# Design review: a nanobody against a bacterial SGNH hydrolase-type esterase domain-containing protein

Target sequence: MLSWENEGKRVWKEKYAPRQAINLSIGGDRTEHIIWRLQNGGGFTKIKPEVVVLMIGTNNTGHFMQAPAEVAVGIKRILEIIGDQSPQTKVVLHGIFPRGRTEFDEKRLNNQAINQRIRRFADGKKVHGLNIGKVFLEPDSSLSAEIMPDTIHLSELVYQRWAEAIEPKLQEFGL

Starting nanobody, numbered sequentially along the chain: QVQLQESGGGLVQAGGSLRLSCAASGNPRYLRVMGWYRQAPGKEREFVAAILREGDTFYADSVKGRFTISRDNAKNTVYLQMNSLKPEDTAVYYCASFNPRYWGQGTQVTVSS

Co-folded model of the target and the binder:
Amino acid sequence: MLSWENEGKRVWKEKYAPRQAINLSIGGDRTEHIIWRLQNGGGFTKIKPEVVVLMIGTNNTGHFMQAPAEVAVGIKRILEIIGDQSPQTKVVLHGIFPRGRTEFDEKRLNNQAINQRIRRFADGKKVHGLNIGKVFLEPDSSLSAEIMPDTIHLSELVYQRWAEAIEPKLQEFGL
Amino acid sequence: QVQLQESGGGLVQAGGSLRLSCAASGNPRYLRVMGWYRQAPGKEREFVAAILREGDTFYADSVKGRFTISRDNAKNTVYLQMNSLKPEDTAVYYCASFNPRYWGQGTQVTVSS
Repeated sequence: MLSWENEGKRVWKEKYAPRQAINLSIGGDRTEHIIWRLQNGGGFTKIKPEVVVLMIGTNNTGHFMQAPAEVAVGIKRILEIIGDQSPQTKVVLHGIFPRGRTEFDEKRLNNQAINQRIRRFADGKKVHGLNIGKVFLEPDSSLSAEIMPDTIHLSELVYQRWAEAIEPKLQEFGL
Repeated sequence: QVQLQESGGGLVQAGGSLRLSCAASGNPRYLRVMGWYRQAPGKEREFVAAILREGDTFYADSVKGRFTISRDNAKNTVYLQMNSLKPEDTAVYYCASFNPRYWGQGTQVTVSS
């Protein structure tokens, strides 16, 4: 989960604020919260972004261990609403980051199962898949405290690495 | 608590197939993530495959495309279909639950060259 008000604040000011990016995330968001806000908070009916970067679902895992198929349905619904509200918008569908200390943590596996299901939503035209979470794993697939101190949030030092990893996709879209 | 009992091991020639079963009993809360590990003589126990109650599956790279994990939630039983077996698949295979970790007693699989 990204924290643009704390650990990611410097990267936001340097990389994304100059591009007129808008942060619509709220801590603790699950798929149903995003759906509600898109349908009831105006969504993209007036503001038509060129690109949306969407990463959601880790709190569905963290709060309830919600079934991967159900989370994937919620993510698909989010994509449909965006497409209806702003047909010209491209979506970068970002894989949920790994969580938990080891490769066998059940929350790690639940997030991986969600990622396996949602990758099929990428069509290479309006929805573009991106899954770079492996760059944060040690060779033994562990997730160190230096990378993710609380096992769900990136450290401030790693936000720059993520920004560099997503940059090629943004440039592909002319941003 | 959880009890796990494996069956289906044996001797098979390279290229052959075996199907392992793991009958589980105990608190269903602890059986959400189940899977298989294996241990060859002189080596550490290594991950083979896992399956969620919801059906999602995960495999070690060394067995992808050859092994298939499945489960029957009504019977609390997990299966490992092992095809195209190789001598390096020779090991004691352990059924496991993951959170918390419980182990079965193991079943021997021997693949002759």

Every structure and binding outcome described here came from computational prediction, and none was measured.

## R32->A + T57->V + F58->Y

Due to R32->A + T57->V + F58->Y, the predicted interaction was undermined relative to the starting design. In CDR1, R32 had rested against the target's M65 and hydrogen-bonded to its backbone. In CDR2, F58 had covered the target's helical L109, Q112 and A113, while T57 only grazed Q116. The variant could not be placed reliably. Alanine lacks arginine's reach, which may have mattered, but the three swaps could not be judged separately.

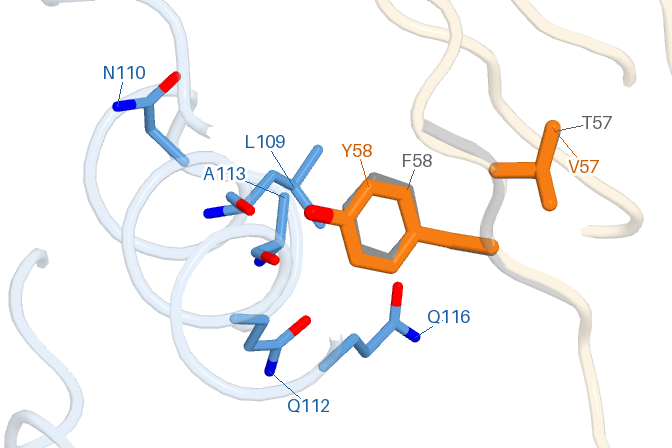
F58->Y and T57->V laid onto the earlier pose near target L109, Q112, A113 and Q116, with old side chains gray, new ones orange and target residues blue. Only one of the repeated predictions is pictured each time, with dashes for its possible hydrogen bonds; only those that persist from model to model count as bonds in the text.

## L52->P + N99->S + R101->Y

Variant L52->P + N99->S + R101->Y brought a loss in predicted affinity. The binder's L52 had lain against target P68, while in CDR3, N99 met target E106 and R101 brushed F104. No dependable pose emerged. Proline may have distorted CDR2, though either CDR3 swap could have contributed. The starting design remained the best design so far.

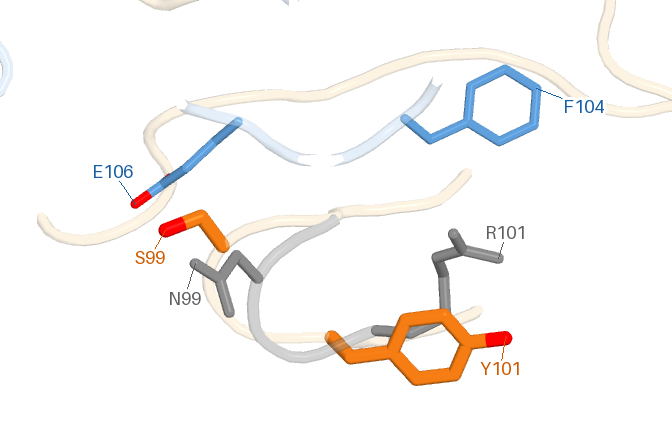
N99->S and R101->Y laid onto the earlier pose beside target F104 and E106.

## P100->L

P100->L likely favored complex formation, and by a large margin. The CDR3 proline had made no consistent contact, whereas leucine packed against F104, in a target loop. The binder's V33 now reached F104 too, and framework residues Y37 and F47 engaged target E103, the former through a hydrogen bond. F98 loosened from F104, and N99 no longer packed against E106, though it hydrogen-bonded to that residue's backbone.

Leucine plausibly completed a nonpolar enclosure around the F104 ring, and removing proline may also have let CDR3 settle differently. This variant became the best design so far.

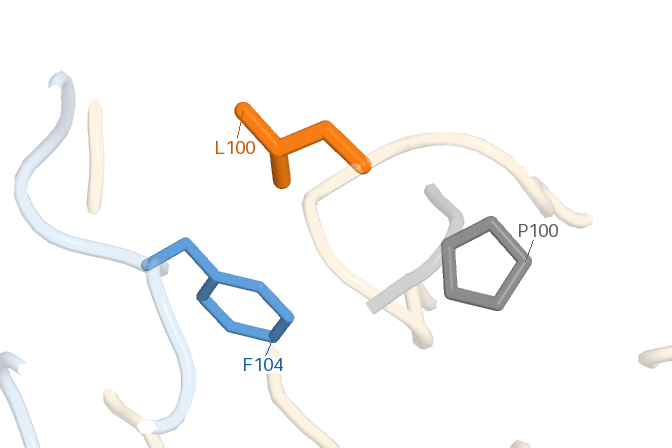
P100->L beside target F104, with the old binder laid onto the new pose.

## D56->G

Binding was modelled for D56->G, which hurt it severely. D56 in CDR2 had formed a salt bridge with the target's helical R117 and sat against A113. With glycine there was no credible pose. The swap removed the negative charge and made the loop more flexible, and either effect could explain the result. Aspartate was kept.

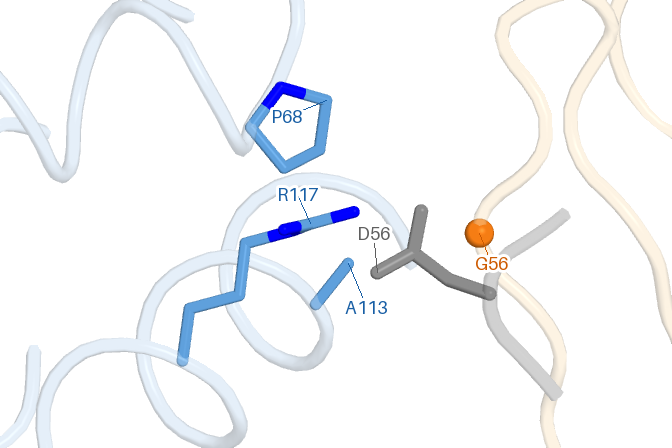
D56->G with target P68, A113 and R117.

## N99->I

Of the best design so far and the N99->I variant, the former was the better predicted binder by far. Isoleucine packed against target E106 but could not supply asparagine's side-chain hydrogen bond to its backbone. The binder's V33 also lost target F104 and L109, and Y37 lost its bond to E103.

New contacts did not compensate: binder R32 bonded to the target's M65 backbone, F98 met L109, and R101 formed a salt bridge with D105. A branched, nonpolar residue at 99 seemed to shift the binder out of its better fit, and the swap was dropped.

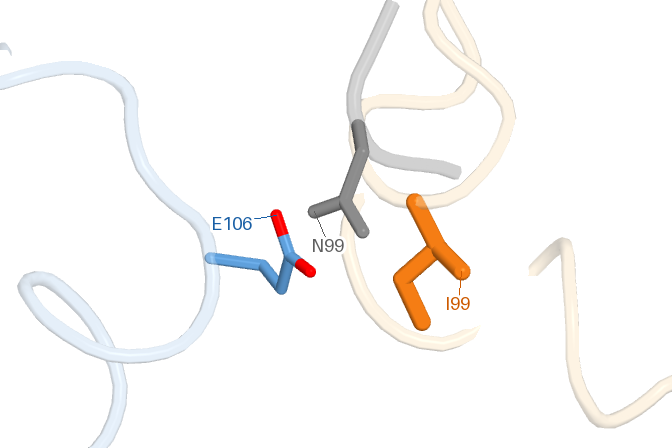
N99->I beside target E106, with the old binder laid onto the new pose.

## T57->V

With T57->V alone, the predicted interaction was essentially undisturbed. The binder's T57 had hydrogen-bonded to target Q116 through its backbone, and valine, similar in shape but without the hydroxyl, only skimmed that residue. This contact therefore appeared dispensable, at least with L100 present. Threonine stayed.

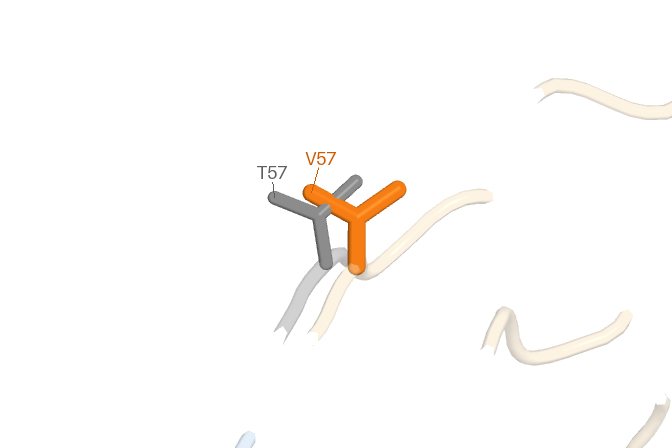
Close-up of T57->V, with no target residue near enough to be drawn.

## V33->K

Variant V33->K showed a large loss in predicted affinity. V33 in CDR1 had nestled among target F104, E106 and L109, and the lysine variant found no reliable pose. Although E106 offered an opposite charge, the space probably suited a compact nonpolar group much better than a long, charged one. The swap was not kept.

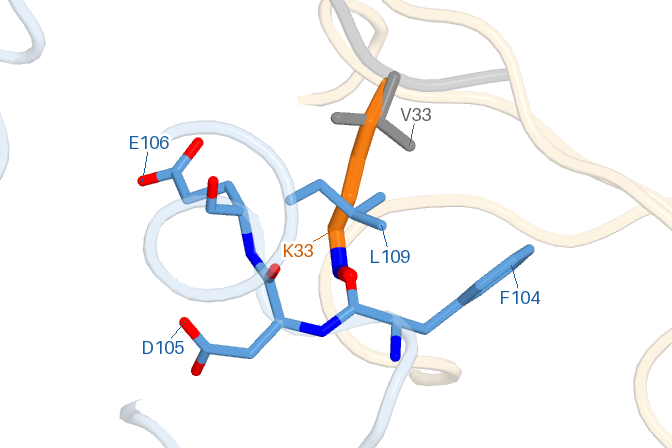
V33->K among target F104, D105, E106 and L109.

## V33->S

V33->S likely disfavored complex formation strongly. Serine was small enough to avoid crowding, yet this variant could not be placed with confidence either. Together with the lysine result, that suggested the binder needed valine's nonpolar surface against target F104 and L109. Valine remained.

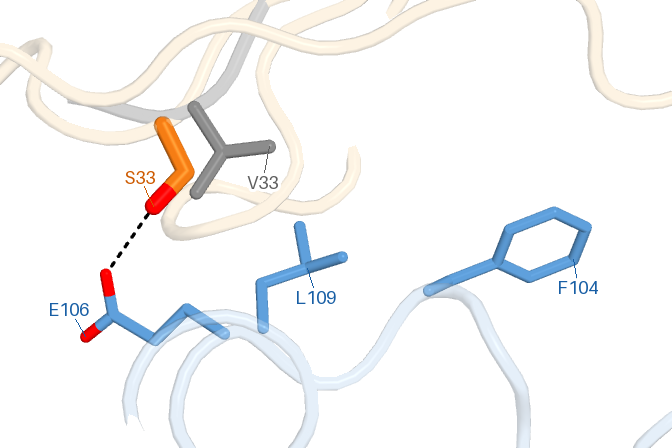
V33->S with target F104, E106 and L109.

## L52->I + F58->W + F98->G

Binding was modelled for L52->I + F58->W + F98->G, which together helped it. Isoleucine kept the contact that binder L52 by then made with target L109. Tryptophan covered target L109, Q112 and A113 as phenylalanine had, gave up Q116, and added a hydrogen bond to Q112. Binder F98 had only grazed F104, and glycine made no lasting contact. Hydrogen bonds from binder R32 to target N110 and from T57 to Q116 disappeared.

Tryptophan's broad ring and hydrogen-bond donor suited this partly polar helix face, but the gain could not be assigned to one swap. All three were carried forward in the new best design so far.

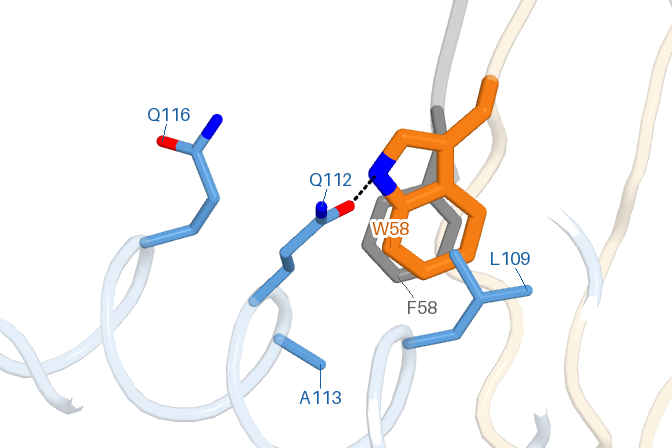
F58->W against target L109, Q112, A113 and Q116.

## V33->P

Between the best design so far and the V33->P variant, the prediction heavily preferred the former. Valine's packing against target F104, E106 and L109 gave way to no trustworthy pose. Proline is compact and nonpolar, but it restricts the backbone and lacks an amide hydrogen, so position 33 probably depended on shape and backbone geometry as well as hydrophobicity.

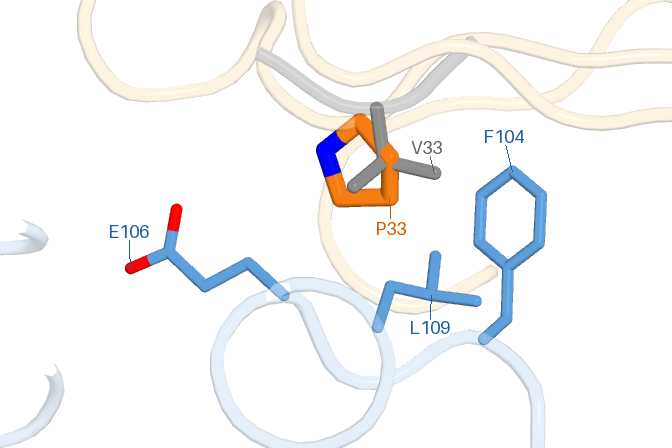
V33->P with target F104, E106 and L109.

## W58->R

Due to W58->R, the modelled interaction was weakened. Arginine still lay against target L109 and Q112, but lost the A113 contact and the hydrogen bond to Q112. Farther away, binder Y37 lost its bond to target E103. A flexible, charged chain was presumably a poorer cover for this helix face than an aromatic ring, and tryptophan was retained.

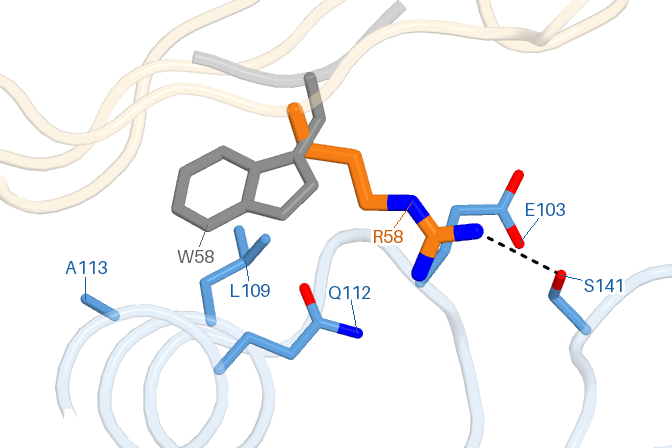
W58->R with target E103, L109, Q112, A113 and S141.

## W58->L + S97->R + L100->P

Variant W58->L + S97->R + L100->P lost predicted affinity. Leucine at 58 still covered target L109, Q112 and A113, without the hydrogen bond. In CDR3, S97 had brushed target F104 and L100 had packed against it, and neither replacement held a steady contact. Binder V33 and F47 also let go of F104, and Y37 lost its bond to E103.

CDR2 gained contacts, from E54 to target A67, D56 to P68 and the T57 backbone to Q116, but these did not make up the difference. The retreat from F104 was consistent with undoing P100->L, although the other swaps may have shared in the loss. None was kept.

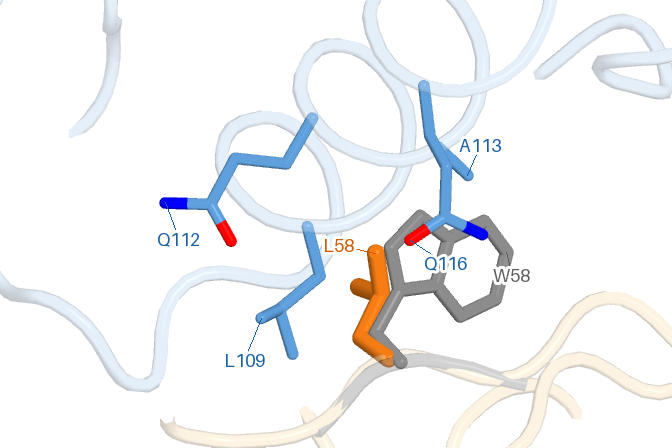
W58->L near target L109, Q112, A113 and Q116, with the old binder laid onto the new pose.

## R32->K + W58->L + N99->Y

R32->K + W58->L + N99->Y likely worked strongly against complex formation. The original residues had contacted the target's M65, the helix around Q112 and the E106 backbone, respectively, and the variant had no convincing pose. Leucine at 58 had allowed a pose in the preceding variant, which pointed tentatively to the other swaps. A bulky residue at 99 was a plausible cause, given the isoleucine result. The best design so far was unchanged.

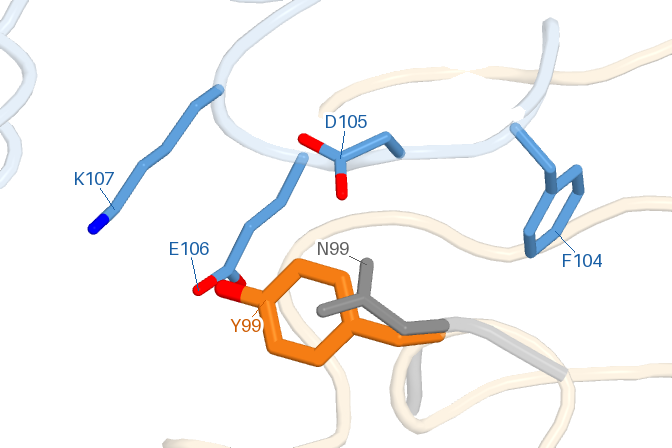
N99->Y laid onto the earlier pose near target F104, D105, E106 and K107.

## L31->F + W58->F + N99->S

Binding was modelled for L31->F + W58->F + N99->S, which neither helped nor hurt appreciably. Binder position 31 had no steady contact with either side chain. Phenylalanine at 58 covered target L109, Q112, A113 and Q116 but lacked the hydrogen bond to Q112. Serine at 99 gave up the bond to the E106 backbone and only brushed target F104, D105 and E106, while binder R32 gained packing and a salt bridge with E106.

Neither lost hydrogen bond was thus indispensable in this combination, perhaps because the salt bridge compensated. The swaps were not adopted.

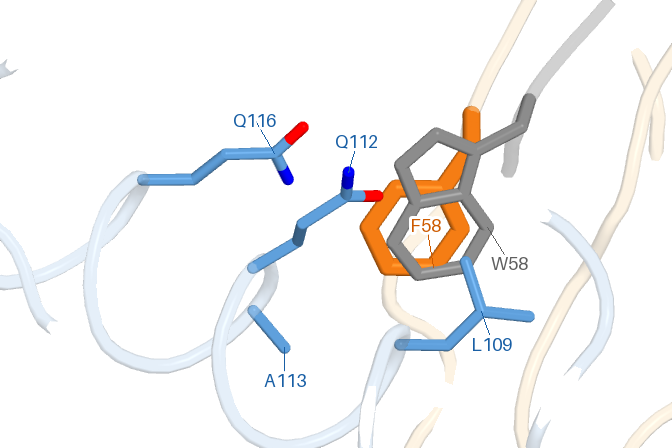
W58->F against target L109, Q112, A113 and Q116.

## R29->N + R32->F + E54->D

Of the best design so far and the R29->N + R32->F + E54->D variant, the variant was much the weaker predicted binder. Binder R29 had grazed target E106, R32 had rested on M65, and E54 had lain against P68. No reliable pose remained. Removing both CDR1 arginines may have reduced attraction to the acidic stretch around target E106, but the shorter side chain at 54 could also have mattered.

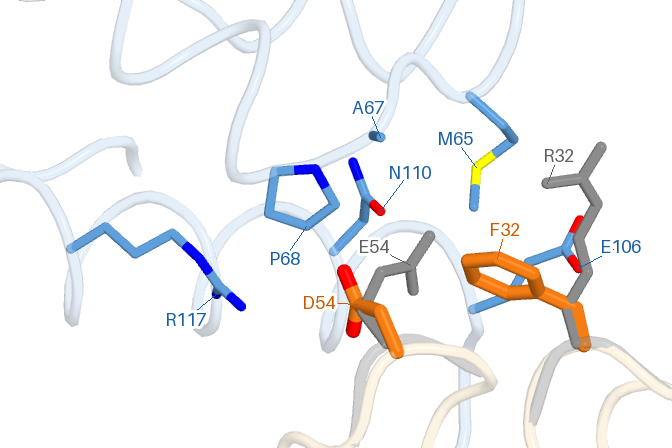
R32->F and E54->D laid onto the earlier pose near target M65, A67, P68, E106, N110 and R117.

## The final design and what the target wants

The best design overall carried L52->I + F58->W + F98->G + P100->L. It was predicted to bind far better than the start, with moderate confidence in the modelled interface.

Final sequence: QVQLQESGGGLVQAGGSLRLSCAASGNPRYLRVMGWYRQAPGKEREFVAAIIREGDTWYADSVKGRFTISRDNAKNTVYLQMNSLKPEDTAVYYCASGNLRYWGQGTQVTVSS

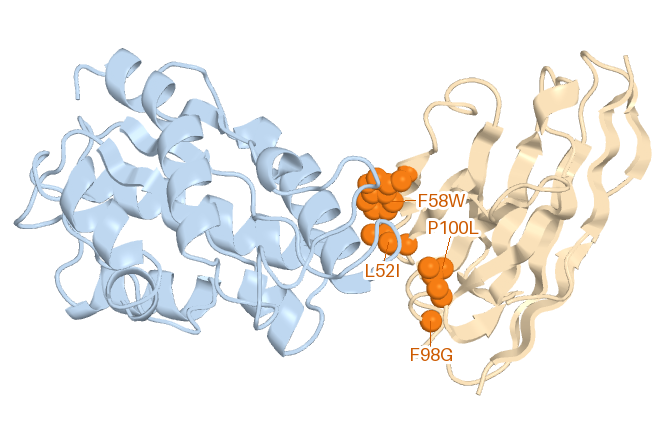
The whole final complex, with the target pale blue, the binder pale orange and side chains that differ from the start as orange spheres.

Above all, the predictions favored enclosing the target's F104 in nonpolar and aromatic side chains: the binder's V33, Y37, F47, A50, A96 and L100, with Y37 also hydrogen-bonding to target E103. Along the target helix, they favored an aromatic residue at binder position 58, tryptophan or possibly phenylalanine, over L109, Q112 and A113. An aliphatic residue at 52 met L109, and aspartate at 56 paired with R117.

Binder position 99 did best with a small polar side chain near target E106, asparagine or, in one combination, serine. Every variant that replaced binder R32 lost its pose, although that position was never changed alone. Positions 31 and 57 appeared more forgiving, and 98 did not need its ring.

The predictions argued against lysine, serine or proline at binder position 33, glycine at 56, arginine at 58, bulky hydrophobic residues at 99 and proline at 100. New contacts elsewhere did not rescue variants that loosened their hold on the target's F104.